# Reading a nanobody's interface with an anti-sigma factor antagonist

The starting design is a 113-residue nanobody, modelled against a mostly helical face of an anti-sigma factor antagonist from Deferribacterales. All structures and binding effects here are computed, and none has been measured.

Target, possibly one domain of the full protein: MMKIHTEDYGQFKVLKVAGKVDILTSSEIRAKLADVARARISVLVVDLDKVVYMDSSGLATFLEGLKSMKEYGGVLRLVNVPERIDKVLKLMKLDQVFEVYDSVDEASRGK

Starting nanobody: DVQLQASGGGSVQAGGSLRLSCVASQNILEDGVVGWYRQVPGSQRERVALIFLGVSLYAGSVEGRFTISRDNAKNSIYLQMNNLKPEDSAVYYCRATLGGDYWGQGTQVTVSS

This is the structural model for those sequences.
């Protein structure tokens, strides 16, 4: 089971994801990312602190969101990446594609 | 053991086109992150394009001019390069990550003004 919660901070938005992110649940994330892109949100921070599992379909879904936001100059940043998921990012060399930060505050500013 | 062989480089005038090919020795393309990188002497390799599960991403400097594609039946990845500029001159490398991190040997692209 997966849950998504969105928080607005004026200058940026946070998408909090909890549970398993896989082919069965990625459609919900894709819909939220489409809403973000439609609204032309400048900075989206994706908080993965409560994600317990993510496969390649989940990673591709976030990459699709990053691509969509890039078209209007927006950015998608990851925070609180669990160690297991961080290891997968590095193994696939997607850590060189996604911006990863240690906190929402840092991610909101790009530091 | 997976080998990647890049080809299709050459010399063209600015505004011209080239198509790079990269052939894998095994069928490794569908689930991995695959892409093209380029390197100018004295610099680090930079990502030009990647494709991962149907999502393609491009460097800003080549967006709209370059297209990455793959042909799973031929175990091949392509980079179509249109409207080439002198700053596109570099050695181009294909890369694939699936169970390992594999690089092609590179193919030279030279664009003259």
């Amino acid at each position: 089971m997966m849950k998504i919660h969105t928080e607005d901070y004026g200058q940026f938005k946070v998408l909090k994801v909890a549970g398993k992110v896989d082919i069965l649940t990625s459609s919900e994330i894709r819909a939220k990312l489409a809403d973000v892109a439609r609204a032309r949100i400048s900075v989206l921070v994706v908080d993965l602190d409560k994600v317990v599992y993510m496969d390649s379909s989940g990673l591709a879904t976030f990459l699709e969101g990053l691509k969509s936001m890039k078209e209007y100059g927006g950015v998608l940043r990851l925070v609180n990446v669990p160690e297991r998921i961080d290891k997968v990012l590095k193994l696939m060399k997607l850590d060189q594609v996604f911006e990863v930060y240690d906190s929402v505050d840092e991610a909101s500013r790009g530091k | 053991d997976v080998q990647l062989q890049a080809s299709g480089g050459g010399s063209v005038q600015a505004g011209g086109s080239l198509r790079l090919s990269c052939v894998a020795s095994q069928n490794i393309l569908e689930d991995g992150v695959v892409g093209w990188y380029r390197q100018v002497p004295g610099s680090q390799r930079e990502r030009v394009a990647l494709i991962f599960l149907g999502v393609s991403l491009y460097a800003g400097s080549v967006e709209g001019r370059f297209t990455i594609s793959r042909d799973n039946a031929k175990n091949s990845i392509y980079l179509q390069m249109n409207n080439l500029k002198p700053e596109d001159s570099a050695v181009y490398y294909c890369r694939a990550t699936l169970g390992g991190d594999y690089w092609g040997q590179g193919t030279q692209v030279t664009v003259s003004s």

The nanobody lays its CDR2 loop along the target helix that runs from S56 to K70. Its CDR1 and CDR3 loops meet a neighboring stretch around target M92, K93 and L94, while framework residue R47 hydrogen bonds to the backbone of target Q96.

Numbering is sequential along each chain and follows no antibody scheme. Every mutation is in the nanobody, and each trial is compared with the reference, the best design up to that point.

## The hydrophobic patch

Trial 1, V33M, is predicted to bind more loosely than the reference. The binder's V33, in CDR1, rests against target M92 and L94. Methionine is also hydrophobic, but it is longer and more flexible, and may not fit the same space. The variant cannot be placed reliably, so this is an inference from the original contacts.

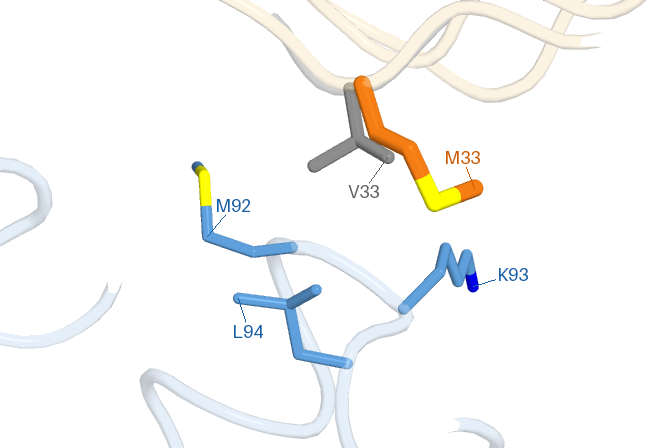
V33M beside target M92, K93 and L94, with the old side chain in gray, the new one in orange and target residues in blue. Here and below, any dashes link polar atoms that lie close in one sampled model; the description keeps to bonds found in a majority of the models.

In trial 2, the model suggests that L50F hinders recognition of the target. The binder's L50, in CDR2, only grazes target L63 and V97. That might look like room to grow, but the phenylalanine variant has no dependable pose. A rigid ring may be too bulky for the gap.

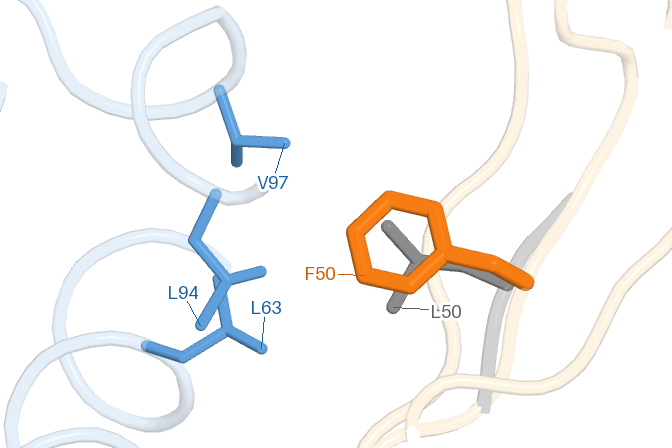
L50F with target L63, L94 and V97.

Trial 3, F52Q, is predicted to bind far more weakly. The binder's F52, in CDR2, nestles among target S56, L59, A60, L63, M92 and L94, bridging both parts of the site. Glutamine brings a polar amide to this largely oily surface, and no clear binding position emerges. Losing the ring probably removes a central anchor.

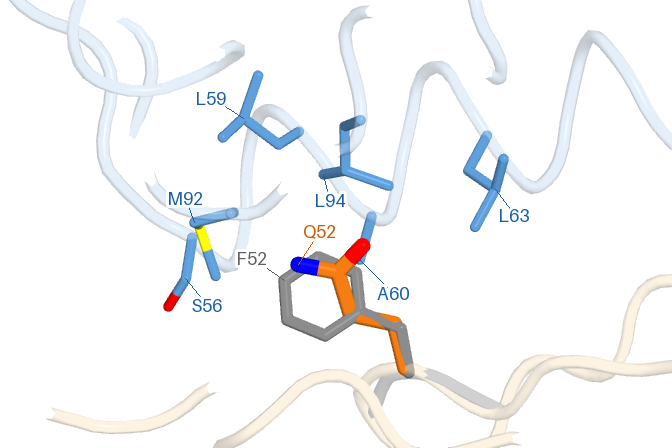
F52Q laid onto the earlier design's pose, with target S56, L59, A60, L63, M92 and L94.

In trial 4, the computed effect of V33A is strongly detrimental. Alanine lacks the branches with which valine reaches target M92 and L94, and the pose becomes uncertain. With both a longer and a shorter side chain faring worse, this spot seems to need something close to valine's size.

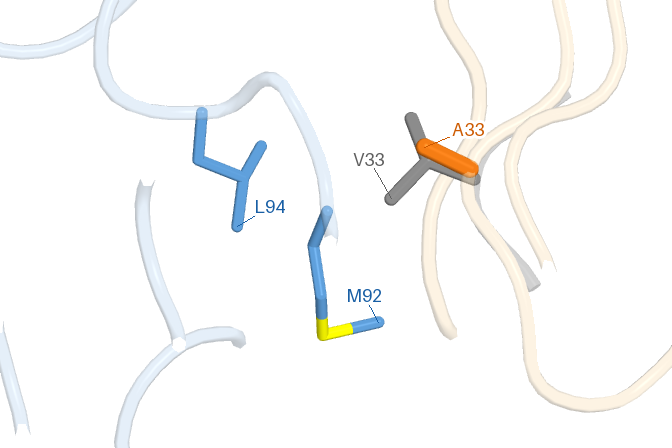
V33A with target M92 and L94.

## CDR2 along the helix

Trial 5, L57W, is expected to weaken binding sharply. The binder's L57 lies against target L63, L66 and K67, where leucine suits both the other leucines and the carbon stem of the lysine. Tryptophan may be too large to lie there, although the model offers no trustworthy arrangement to confirm a clash.

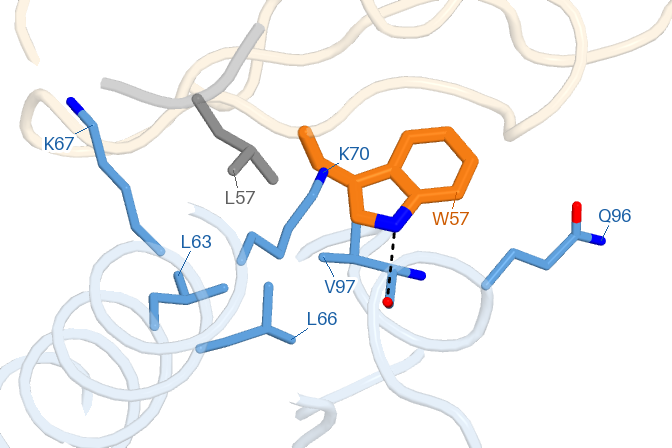
L57W with target L63, L66, K67, K70, Q96 and V97.

For S56N, trial 6, predicted binding is much lower. The binder's S56 hydrogen bonds to target K67 through both its backbone and its side chain. Asparagine can form hydrogen bonds too, but its greater length and different geometry may disturb this close approach. Its own contacts are unknown because the pose is unreliable.

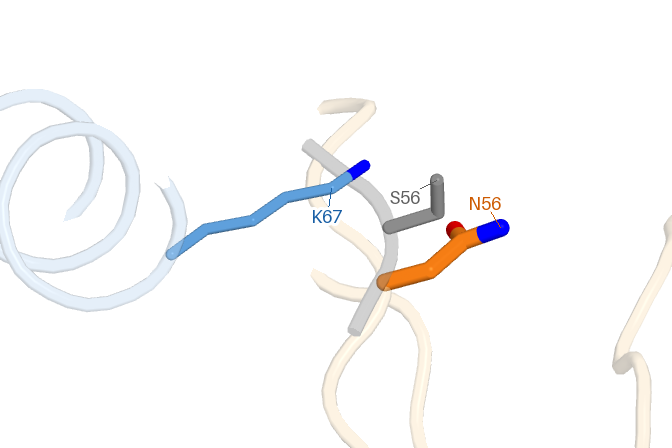
The binder's S56N mutation with target K67.

## CDR1, CDR3 and the margins of the site

Trial 7, L29S, is predicted to bind more tightly than the reference. Neither leucine nor serine at this CDR1 position makes a lasting contact with the target, so contacts do not explain the gain. A small polar residue might suit the loop's shape or its exposure to water. L29S is carried forward into the new reference.

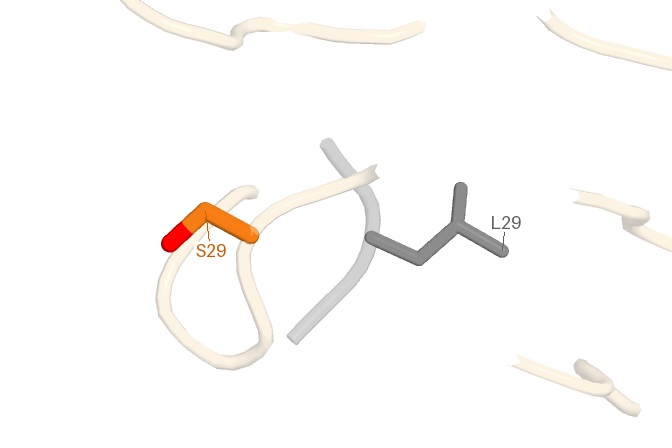
L29S, with no target residue close enough to be drawn.

In trial 8, the model suggests that T97Y severely hinders recognition. The binder's T97, in CDR3, sits against target M92 and K93. Tyrosine keeps those contacts, reaches target L91 and hydrogen bonds to its backbone. However, the binder's R95 and D101 both lose their packing with target K93, and R95 loses a hydrogen bond it makes to target Q96 in this reference. The large ring appears to gain its contacts at its neighbors' expense.

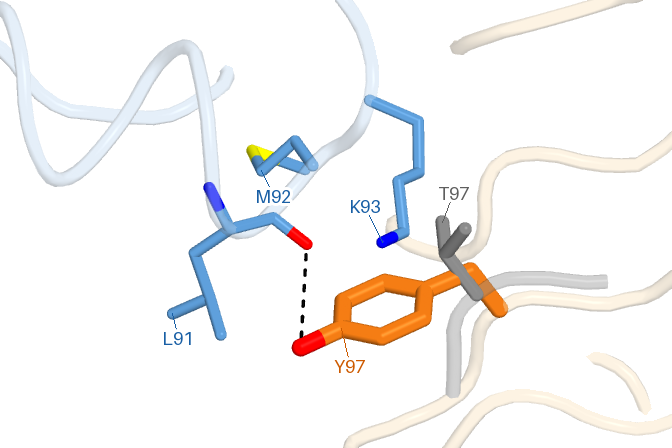
T97Y with target L91, M92 and K93.

Trial 9, L53Y, is predicted to bind about as well as the reference. The binder's L53, in CDR2, touches target S56 and A60, and tyrosine extends that footprint to target S57. The extra contact brings no apparent benefit, so leucine stays.

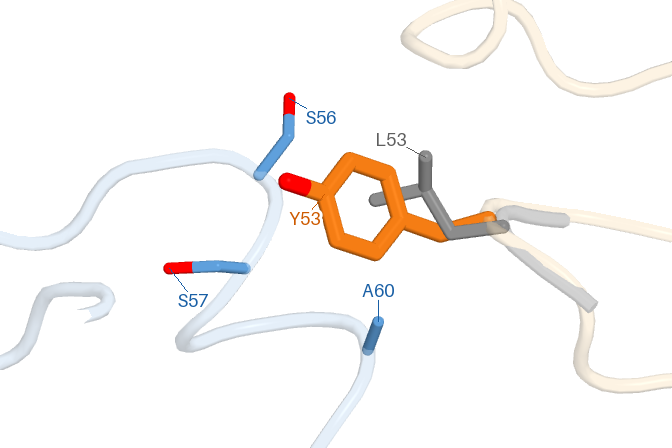
L53Y with target S56, S57 and A60.

In trial 10, the modelled effect of R95W is detrimental. The binder's R95, in CDR3, leans on target K93 despite their shared positive charge, and hydrogen bonds to target Q96. Tryptophan keeps the packing and removes the like charge, but gives up the hydrogen bond. Elsewhere, binder Y37 bonds to target Q96 and binder D101 forms a salt bridge with target K93. These gains seem not to replace arginine's long, polar reach.

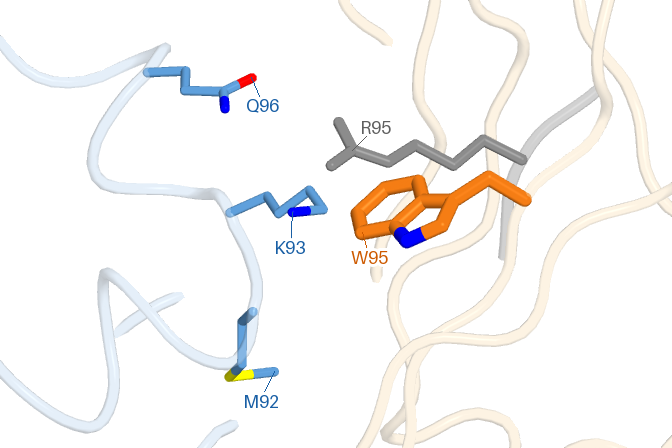
R95W with target M92, K93 and Q96.

Trial 11, D31W, is expected to weaken binding greatly. The binder's D31, in CDR1, only brushes target S56 and M92, and tryptophan retains just a glancing contact with M92. Such slight contacts explain little of the loss. A large hydrophobic ring left with almost nothing to cover may simply be a poor replacement for a small charged group.

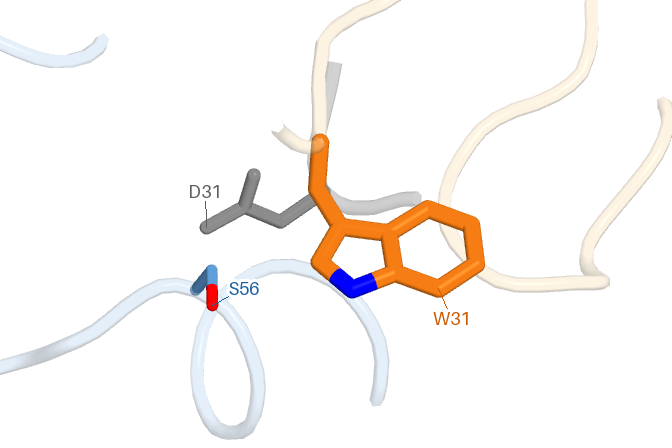
D31W with target S56.

## Side-chain shape in CDR2 and CDR3

For F52V, trial 12, computed binding is far lower. Unlike the glutamine tried earlier, valine is hydrophobic, yet it too leaves the nanobody without a well-defined pose. Hydrophobicity alone therefore seems insufficient. The position probably needs phenylalanine's breadth to span from target L59 and L63 across to M92 and L94.

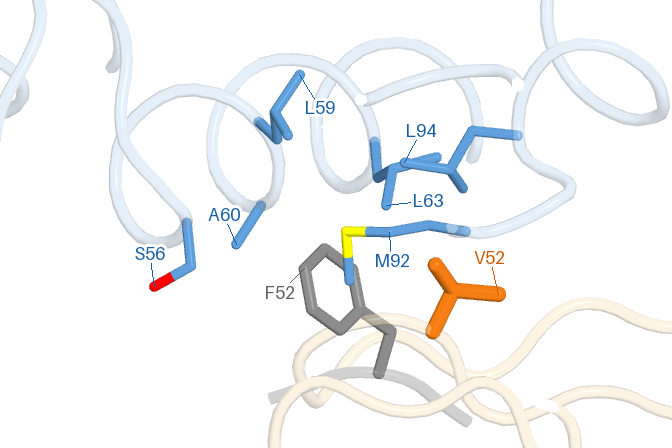
F52V with target S56, L59, A60, L63, M92 and L94.

Trial 13, T97V, is expected to bind more tightly than the reference. Valine has nearly the same shape as threonine, with a methyl in place of the hydroxyl, and it touches the same target residues, M92 and K93. It plausibly makes a better nonpolar match to the methionine and the lysine stem, without the bulk that tyrosine brought. T97V joins L29S in the reference.

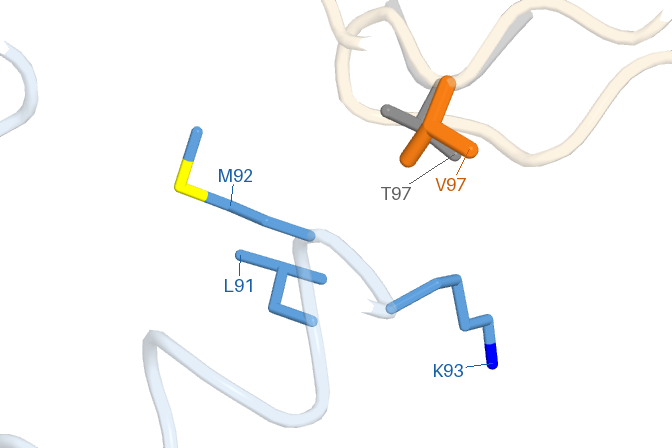
T97V with target L91, M92 and K93.

In trial 14, the model suggests that G100N has little effect on recognition. Neither glycine nor asparagine at this CDR3 position engages the target consistently, which fits a neutral result. The reference keeps its glycine.

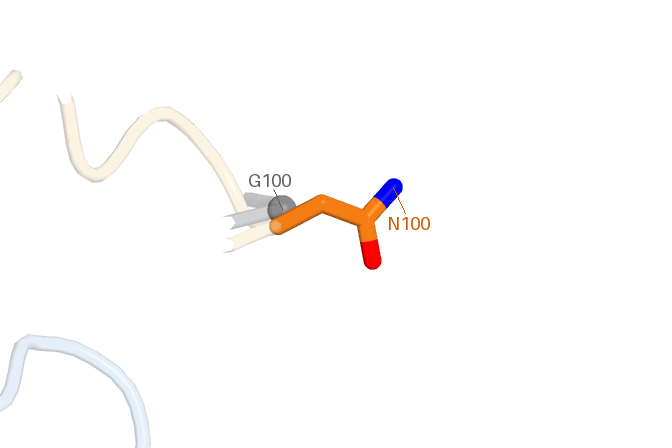
G100N, with no target residue close enough to be drawn.

Trial 15 repeats F52Q on the reference carrying L29S+T97V, and the variant is again predicted to bind far more weakly. As before, it has no settled position on the target. The gains made elsewhere apparently cannot make up for taking the ring out of the hydrophobic patch.

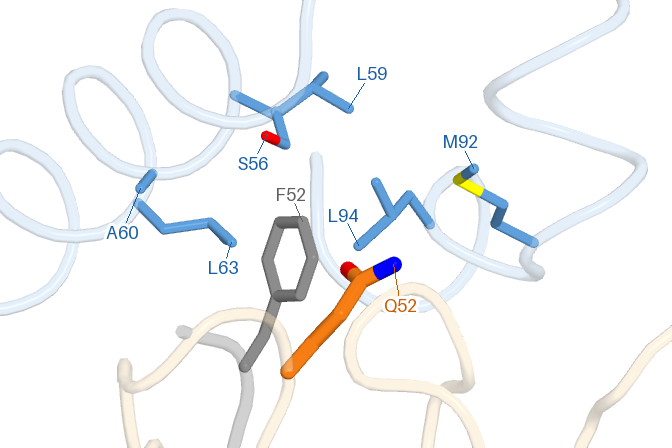
F52Q with target S56, L59, A60, L63, M92 and L94.

Trial 16 revisits L53Y, and its computed effect is detrimental. Tyrosine once more adds target S57 to leucine's contacts with target S56 and A60, so the contacts do not show why a previously neutral change now costs something. In neither background does the larger footprint help.

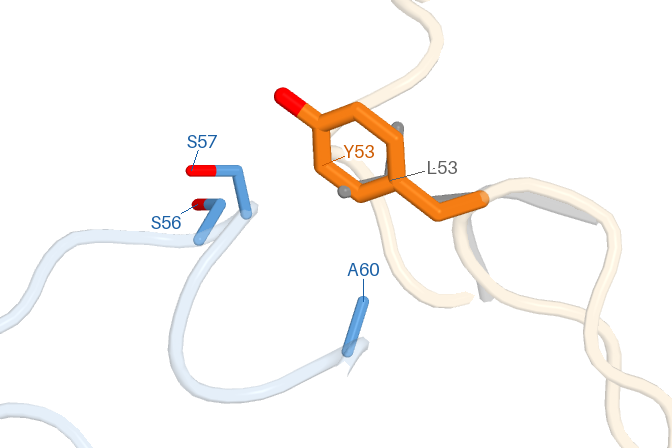
L53Y on the updated reference, with target S56, S57 and A60.

Trial 17, R95H, is expected to weaken binding markedly. Histidine still touches target K93 but no longer bonds to target Q96. The binder's D101 trades its packing against K93 for a salt bridge, and binder R47 loses its hydrogen bond to the Q96 backbone. Both replacements for R95 thus gain that salt bridge and still fare worse, which suggests that arginine's link to Q96 matters more.

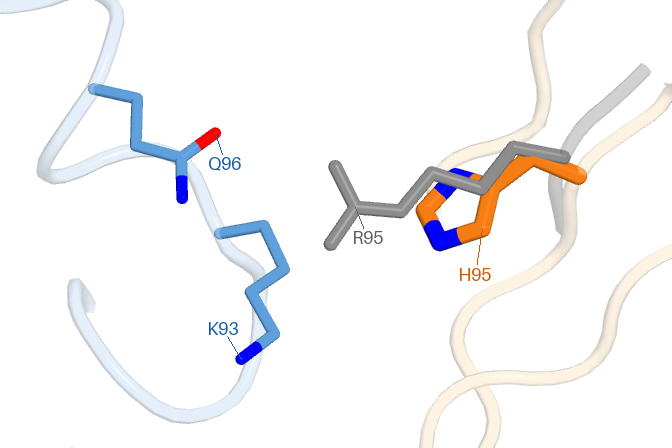
R95H with target K93 and Q96.

## The polar rim beside CDR2

For G54Y, trial 18, predicted binding is higher. The binder's G54 has no side chain and no stable contact with the target. Tyrosine lies against target A60 and E64, and hydrogen bonds to target R30, E64 and the backbone of T61. Next door, binder V55 gains contact with target A60, while binder S56 loses its side-chain bond to target K67. The trade appears worthwhile, probably because the ring covers unused surface while carrying a hydroxyl to polar partners. G54Y enters the reference.

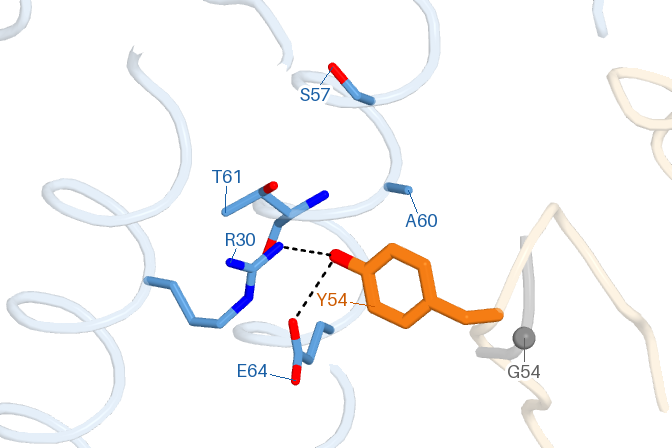
G54Y with target R30, S57, A60, T61 and E64.

Trial 19, Y54V, is predicted to bind far more loosely than the reference. Valine keeps none of tyrosine's packing or hydrogen bonds and has no persistent target contact. It is short and lacks a hydroxyl, and its branching may also strain a turn that originally held glycine. Tyrosine stays.

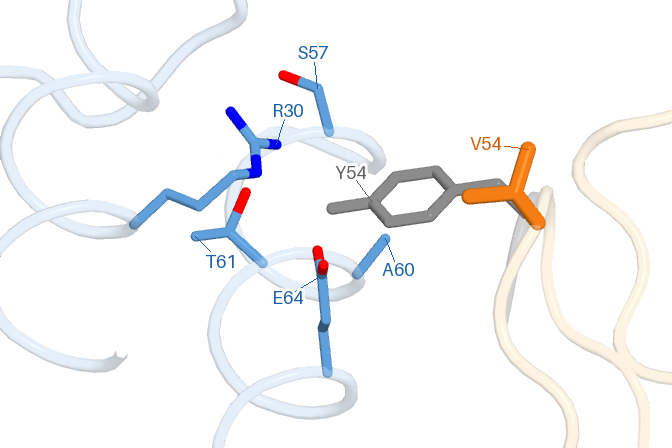
Y54V with target R30, S57, A60, T61 and E64.

## The assembled interface

The best design overall is L29S+G54Y+T97V. It is predicted to bind far better than the starting nanobody, and its interface is modelled with confidence.

Final nanobody: DVQLQASGGGSVQAGGSLRLSCVASQNISEDGVVGWYRQVPGSQRERVALIFLYVSLYAGSVEGRFTISRDNAKNSIYLQMNNLKPEDSAVYYCRAVLGGDYWGQGTQVTVSS

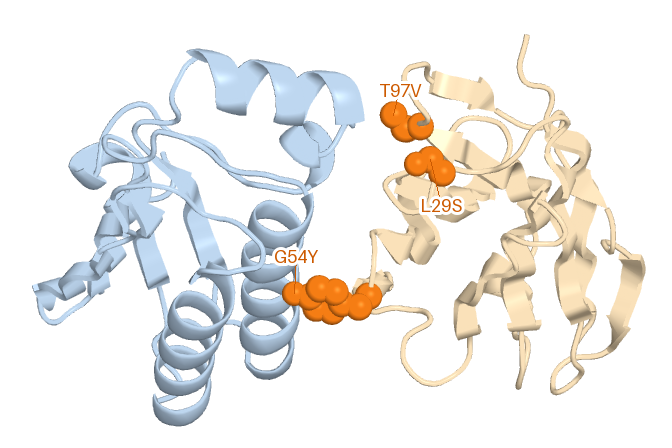
The whole final complex, with the target in pale blue, the binder in pale orange and side chains that differ from the start as orange spheres.

## What this target wants from a binder

The predictions favor a closely fitted hydrophobic center. A broad aromatic ring at binder position 52 covers the patch formed by target L59, A60, L63, M92 and L94. Around it, compact valines suit binder positions 33 and 97, and leucines suit 50, 53 and 57.

At the rim, they favor polar groups with the right reach: tyrosine at binder position 54 for target R30, T61 and E64, and arginine at 95 for target Q96. Small polar residues are preferred at binder positions 31 and 56, where in the final model D31 bonds to target S56 and the backbone of binder S56 bonds to target K67. Serine is also favored over leucine at 29, away from the target.

The predictions argue against shrinking binder residues 33, 52 or 54, lengthening 33 or 56, and putting bulky rings at 31, 50, 57, 95 or 97. The one added ring that is predicted to help reaches unused surface and finds hydrogen-bond partners there, while leaving the hydrophobic center in place.